The site on bacterial translation initiation factor IF-1 posed a mixed chemical problem: nonpolar side chains on its strands lay beside loops carrying acidic residues, prolines and a tyrosine. The minibinder, facing it with helices 3 and 4, had to cover the greasy surface while accommodating the polar groups. All structures and binding effects here came from computation, not experiment.

Target: MSRDDLIQLDGTVVEVLTDGNFKVETDTGQALLARLAGKLRKFRIRVILGDRVTVGVSPYDPSHGLILHRHREDNRGPAGPPPRRGNRR

Starting binder: SPEVMAEIRAFAAKGTATDAEYKAFGARIKRLAAGMSRRELKESAQRMHRFRLRLIRRTKSPKKRRYYRRVMREAFVQFLQAMQAQ

Folding the sequences together gives this model.
Amino acid sequence: MSRDDLIQLDGTVVEVLTDGNFKVETDTGQALLARLAGKLRKFRIRVILGDRVTVGVSPYDPSHGLILHRHREDNRGPAGPPPRRGNRR
Amino acid sequence: SPEVMAEIRAFAAKGTATDAEYKAFGARIKRLAAGMSRRELKESAQRMHRFRLRLIRRTKSPKKRRYYRRVMREAFVQFLQAMQAQ
């Protein structure tokens, strides 16, 4: 029912799909089709190929998951984006 | 599967485990899951989930809750893997 009821698995995004879905391979080798949780979408969290994520899985629909958290990683490239968010966009 | 739930209950009752013990537990669950049909896997996973929710709800100690969450995650991963292997 709630997201606290989900089994949380760590994994890596191995494919970014066109309709806002992601293919995630868990650390134990399971493949899941996942989408961003509404919270991540609300805050415009971007998830890209290679990102480390936590996926919530329900036993009632175990081939699908919800990306609950994007782990902080050095996947932004060497140049780094501007850190400024002081003006509106 | 009564056999899977018996294994889970026994391992949960230990209250703690070494990494080797977690690995052995996972292997036992994997063996039991390999003999199950797709329907049995789903039914067992649902029963396991209900047990997890009840167990966590009744457990006040944060340390015990962390242990139980890991036990249940280790077991569930074996079922997920078995479902994908058909």

Each step was compared with the parent sequence, the best design up to that point.

## Step 1: position 72

Arginine in place of the binder's Met72 made the modelled interaction much weaker. This helix 4 methionine had no persistent contact with the target, and the variant could not be placed reliably, so the contacts offered no explanation.

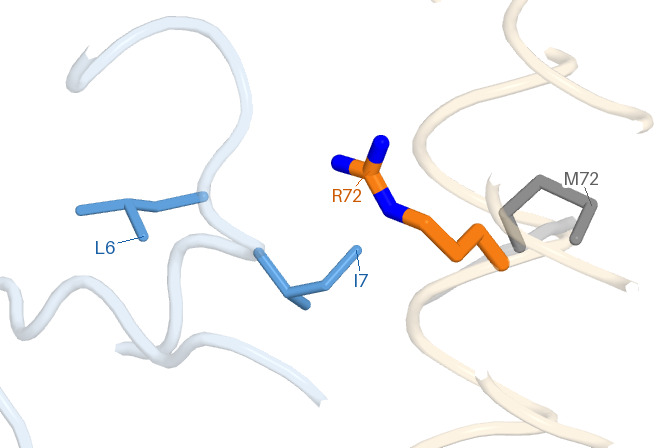
Arginine in place of Met72, overlaid on the earlier pose near Leu6 and Ile7, with the old side chain gray, the new one orange and target residues blue. These views use one predicted model apiece and draw its polar contacts as dashes; the text counts only contacts that most of the models share.

## Step 2: positions 52 and 76

Histidine in place of Arg52, with leucine in place of Phe76, weakened the modelled interaction. Arg52 had hydrogen-bonded to the target's Asp5 backbone and touched Ile7, while Phe76 had covered Ile7, Val57 and Pro59. Leucine may have filled that nonpolar patch less fully, but the pose was uncertain and the substitutions could not be judged separately.

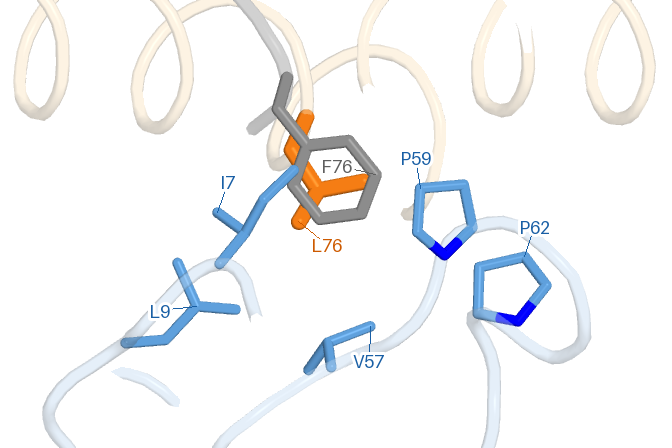
Leucine in place of Phe76, with target Ile7, Leu9, Val57, Pro59 and Pro62.

## Step 3: position 49

With threonine in place of His49, the modelled interaction got weaker. The histidine, on helix 3, had rested against the target's Asp5, Pro59 and Tyr60. No dependable pose emerged, but threonine was plausibly too short to span those loops.

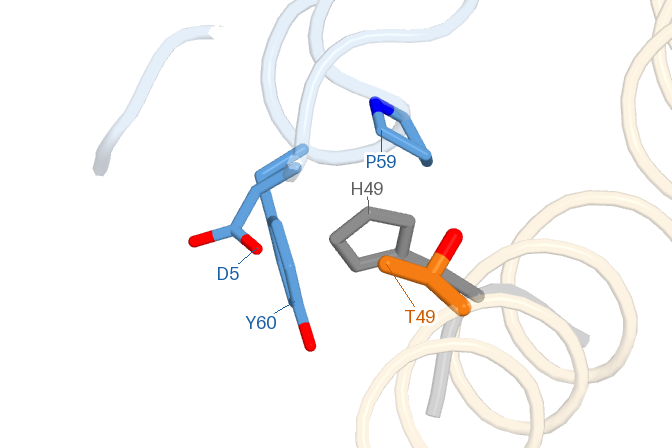
Threonine in place of His49, with target Asp5, Pro59 and Tyr60.

## Step 4: position 80

Serine in place of Leu80 weakened the modelled interaction sharply. Leucine had reached from helix 4 to the target's Gln30, Leu32 and Pro62. A small polar side chain probably left that surface uncovered, although the variant's placement was unreliable.

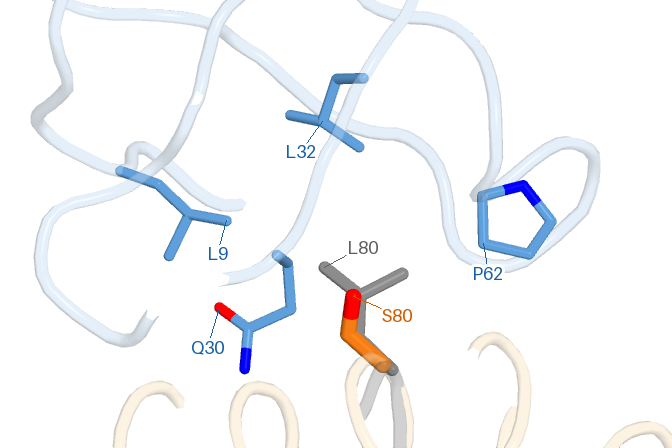
Serine in place of Leu80, overlaid on the earlier pose near target Leu9, Gln30, Leu32 and Pro62.

## Step 5: position 46

Isoleucine in place of Gln46 strengthened the modelled interaction and was carried forward. Glutamine had touched only the target's Tyr60; isoleucine also met Pro59, and a hydrocarbon side chain likely suited both rings better. The binder's Lys42 and Arg50 gained hydrogen bonds to Tyr60, while His49 left that tyrosine and Arg52 lost its Asp5 and Ile7 contacts.

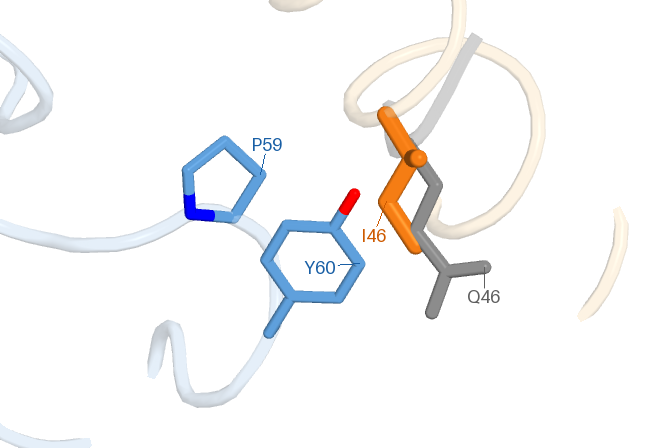
Isoleucine in place of Gln46, with target Pro59 and Tyr60.

## Step 6: positions 42 and 77

Isoleucine in place of Lys42 and histidine in place of Val77 together left the modelled interaction far weaker, with no trustworthy pose. Lys42 had lain against the target's Tyr60 and hydrogen-bonded to its backbone, and Val77's backbone had bonded to Gln30. Isoleucine's side chain cannot donate a hydrogen bond, and histidine may have crowded the interface; either could have been responsible.

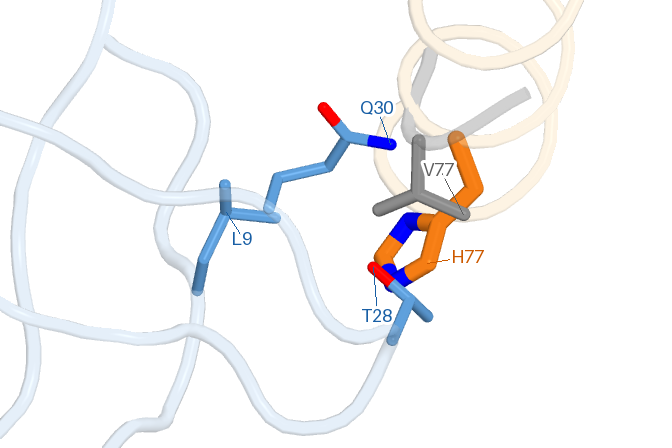
Histidine in place of Val77, with target Leu9, Thr28 and Gln30.

## Step 7: position 78

Glutamate in place of Gln78 made the modelled interaction stronger, and this variant became the parent sequence. Neither residue held a lasting contact with the target. An effect on the binder's own charge balance was possible, but the contacts did not explain the gain.

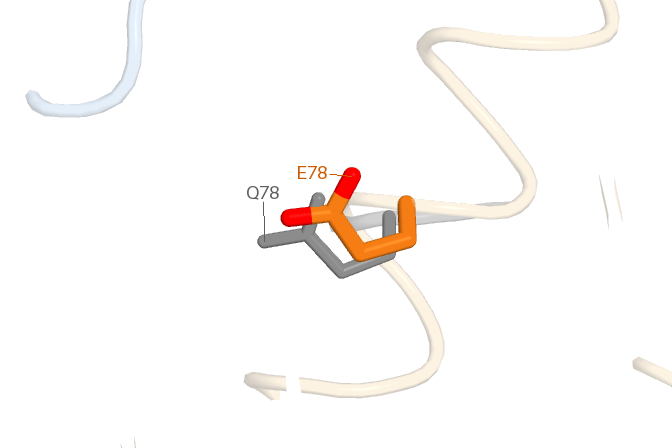
Glutamate in place of Gln78, with no target residue near enough to draw.

## Step 8: positions 46 and 80

With leucine in place of Ile46 and methionine in place of Leu80, the modelled interaction weakened greatly. Ile46 had met the target's Pro59 and Tyr60, and Leu80 its Gln30 and Pro62. Both replacements were hydrophobic, suggesting that shape mattered somewhere, but the pose was too uncertain to say where.

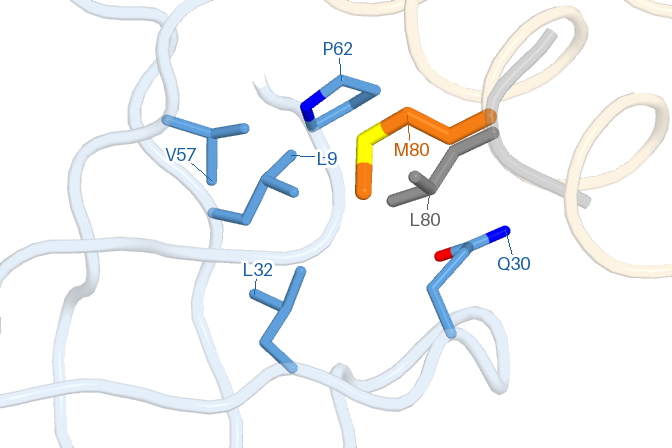
Methionine in place of Leu80, with target Leu9, Gln30, Leu32, Val57 and Pro62.

## Step 9: position 46

Leucine in place of Ile46, on its own, also made the modelled interaction much weaker. It still touched the target's Pro59 and Tyr60, but the binder's Lys42 and Arg50 lost hold of Tyr60, despite gains for Arg52 at Asp5 and Arg73 at Ile7. Isoleucine's branching close to the backbone perhaps seated the loop better for those neighbours. This substitution could have accounted for step 8, leaving methionine's effect unknown.

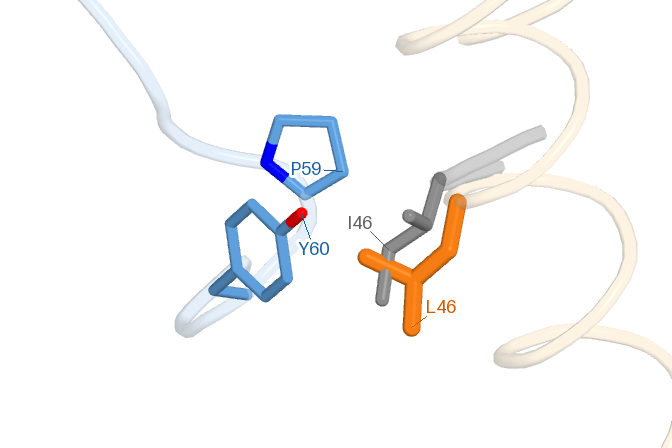
Leucine in place of Ile46, with target Pro59 and Tyr60.

## Step 10: positions 39 and 52

Glutamate in place of Arg39, with leucine in place of Arg52, gave a stronger modelled interaction, and both were kept. Position 39 stayed clear of the target, and position 52 gave up a hydrogen bond to the target's Asp4 backbone. The binder's Arg69 took over that bond, and His49 gained contact with Met1 and Ile7. Arg52 thus appeared dispensable, though neither substitution could be credited alone.

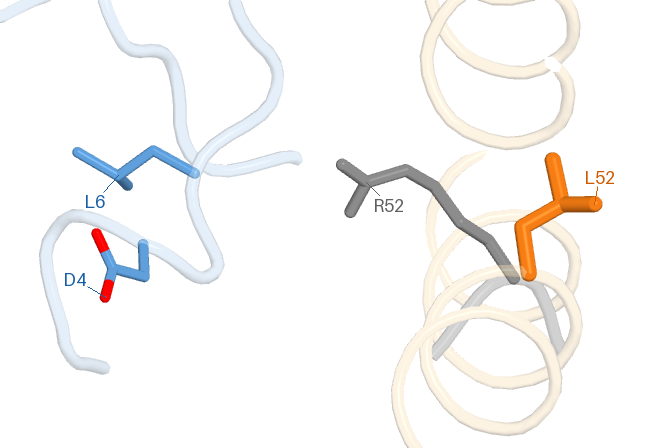
Leucine in place of Arg52, with target Asp4 and Leu6.

## Step 11: position 84

The modelled interaction weakened with asparagine in place of Gln84. Glutamine had hydrogen-bonded to the backbone of the target's Ala31, whereas the shorter amide only grazed Gln30. Whether that lost bond caused the decline was unclear.

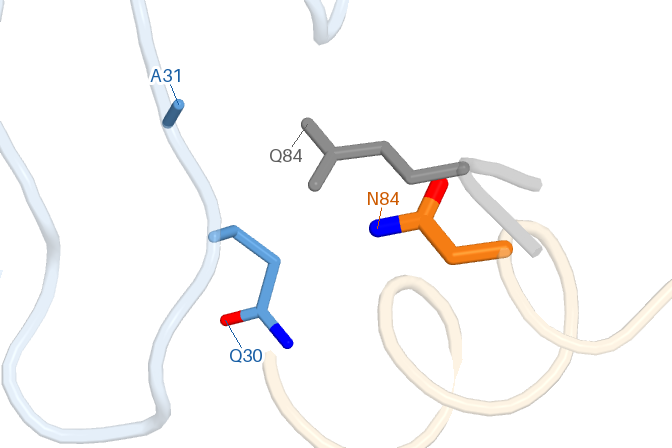
Asparagine in place of Gln84, with target Gln30 and Ala31.

## Step 12: position 72

Leucine in place of Met72 left the modelled interaction essentially unchanged and was not adopted. Methionine by now touched the target's Ile7, and leucine did likewise, apparently supplying equivalent nonpolar contact.

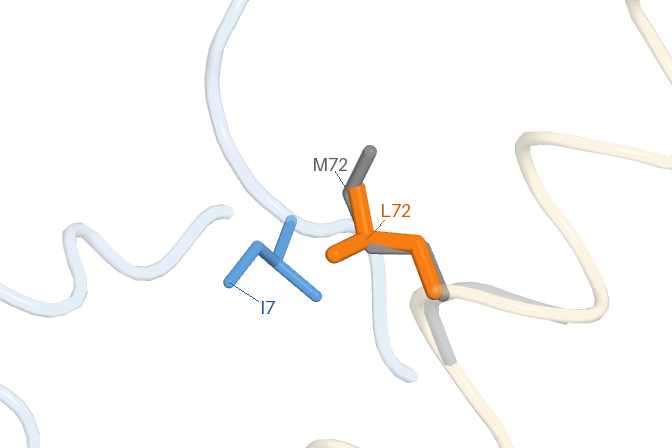
Leucine in place of Met72, with target Ile7.

## Step 13: position 80

Asparagine in place of Leu80 produced a weaker modelled interaction. It hydrogen-bonded to the target's Gln30 but abandoned Leu32 and Pro62; the binder's Gln84 also lost its Ala31 bond, while Val77 met Thr28. As with serine, polarity seemed a poor exchange for hydrophobic coverage.

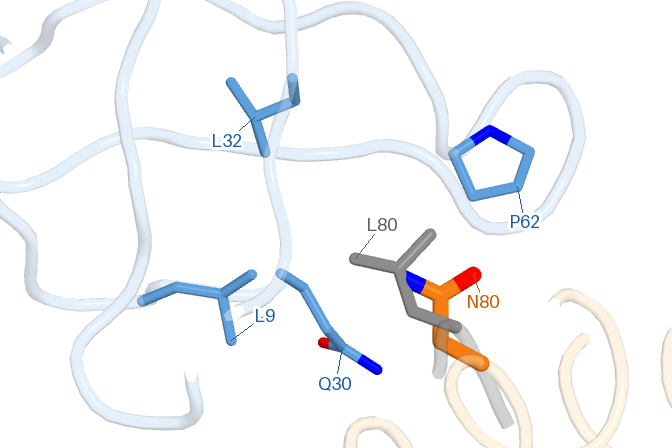
Asparagine in place of Leu80, with target Leu9, Gln30, Leu32 and Pro62.

## Step 14: position 72

Arginine in place of Met72, tried again, strengthened the modelled interaction and entered the parent sequence. It preserved contact with the target's Ile7 while adding a salt bridge to Asp4 and a hydrogen bond to that residue's backbone. The binder's Arg69 traded its backbone bond for a salt bridge to Asp4, Leu53 shifted there from Asp5, and Ile56 joined them, while His49 released Met1.

The contrast with step 1 implied a dependence on the intervening substitutions. Removing Arg52 may have freed the acidic loop, but that was not tested separately.

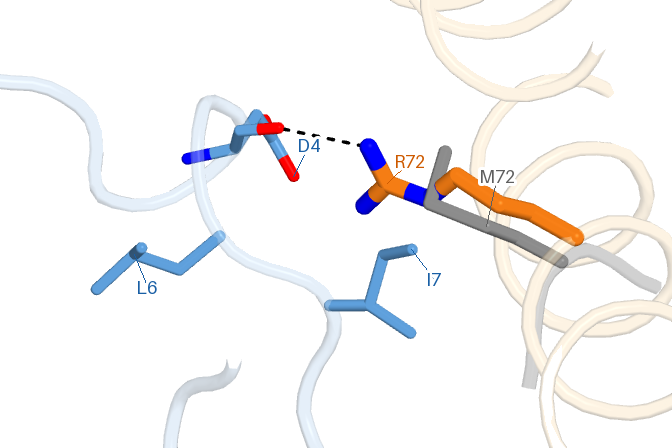
Arginine in place of Met72, with target Asp4, Leu6 and Ile7.

## Step 15: position 83

Lysine in place of Met83 made little difference to the modelled interaction and was set aside. Contact with the target's Pro62 dwindled, and the binder's Gln84 lost its Ala31 bond. New backbone-directed hydrogen bonds, from Arg72 to Leu6 and Gln81 to Thr28, may have compensated.

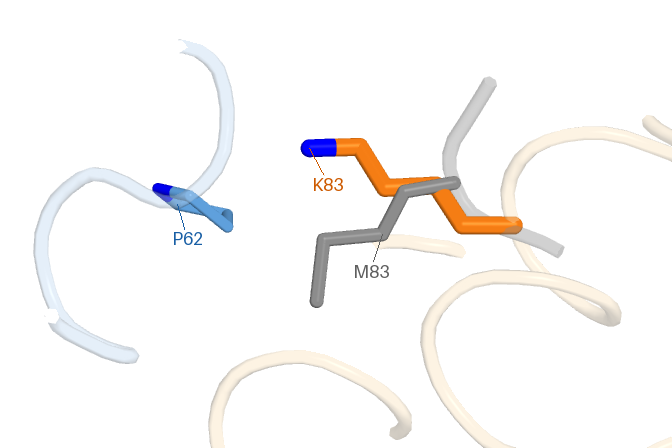
Lysine in place of Met83, with target Pro62.

## Step 16: position 84

With alanine in place of Gln84, the modelled interaction held level, and the parent sequence stood. The bond to the target's Ala31 vanished and Leu80 left Pro62, while the binder's Val77 and Gln81 engaged Thr28. The Ala31 bond therefore looked expendable, suggesting that asparagine's earlier penalty had another cause or depended on its sequence background.

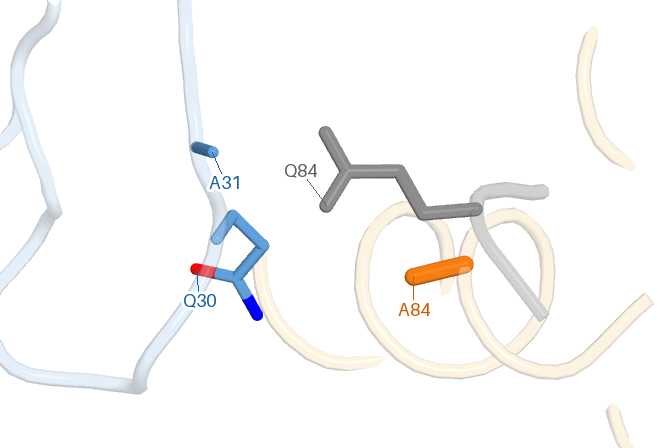
Alanine in place of Gln84, with target Gln30 and Ala31.

## What the target wants

The best design came from step 14, carrying Glu39, Ile46, Leu52, Arg72 and Glu78. Its predicted interface was confident, and its modelled interaction far stronger than the starting binder's.

Final binder: SPEVMAEIRAFAAKGTATDAEYKAFGARIKRLAAGMSREELKESAIRMHRFLLRLIRRTKSPKKRRYYRRVRREAFVEFLQAMQAQ

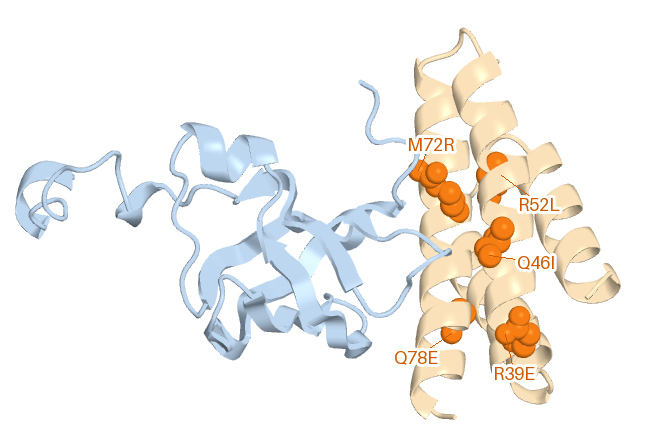
The final complex, with the target pale blue, the binder pale orange and substituted side chains as orange spheres.

The predictions favored a hydrophobic centre with polar partners around it. The binder's Phe76 covered the target's Ile7, Leu9, Val57 and Pro59, though it was never varied alone, and Leu80 lay against Gln30 and Pro62. The target's Pro59–Tyr60 loop preferred isoleucine at binder position 46, with Lys42 bonding to its backbone and His49 bridging to Asp5 and Ile7. The target's Asp4 suited positive charge from Arg69 and Arg72, although Arg72 helped only in the later background.

The predictions argued against leucine at binder position 46, threonine at 49, small polar residues at 80 and asparagine at 84. Lysine at 83 and alanine at 84 were tolerated, and the acidic residues at 39 and 78 accompanied predicted gains without steadily touching the target.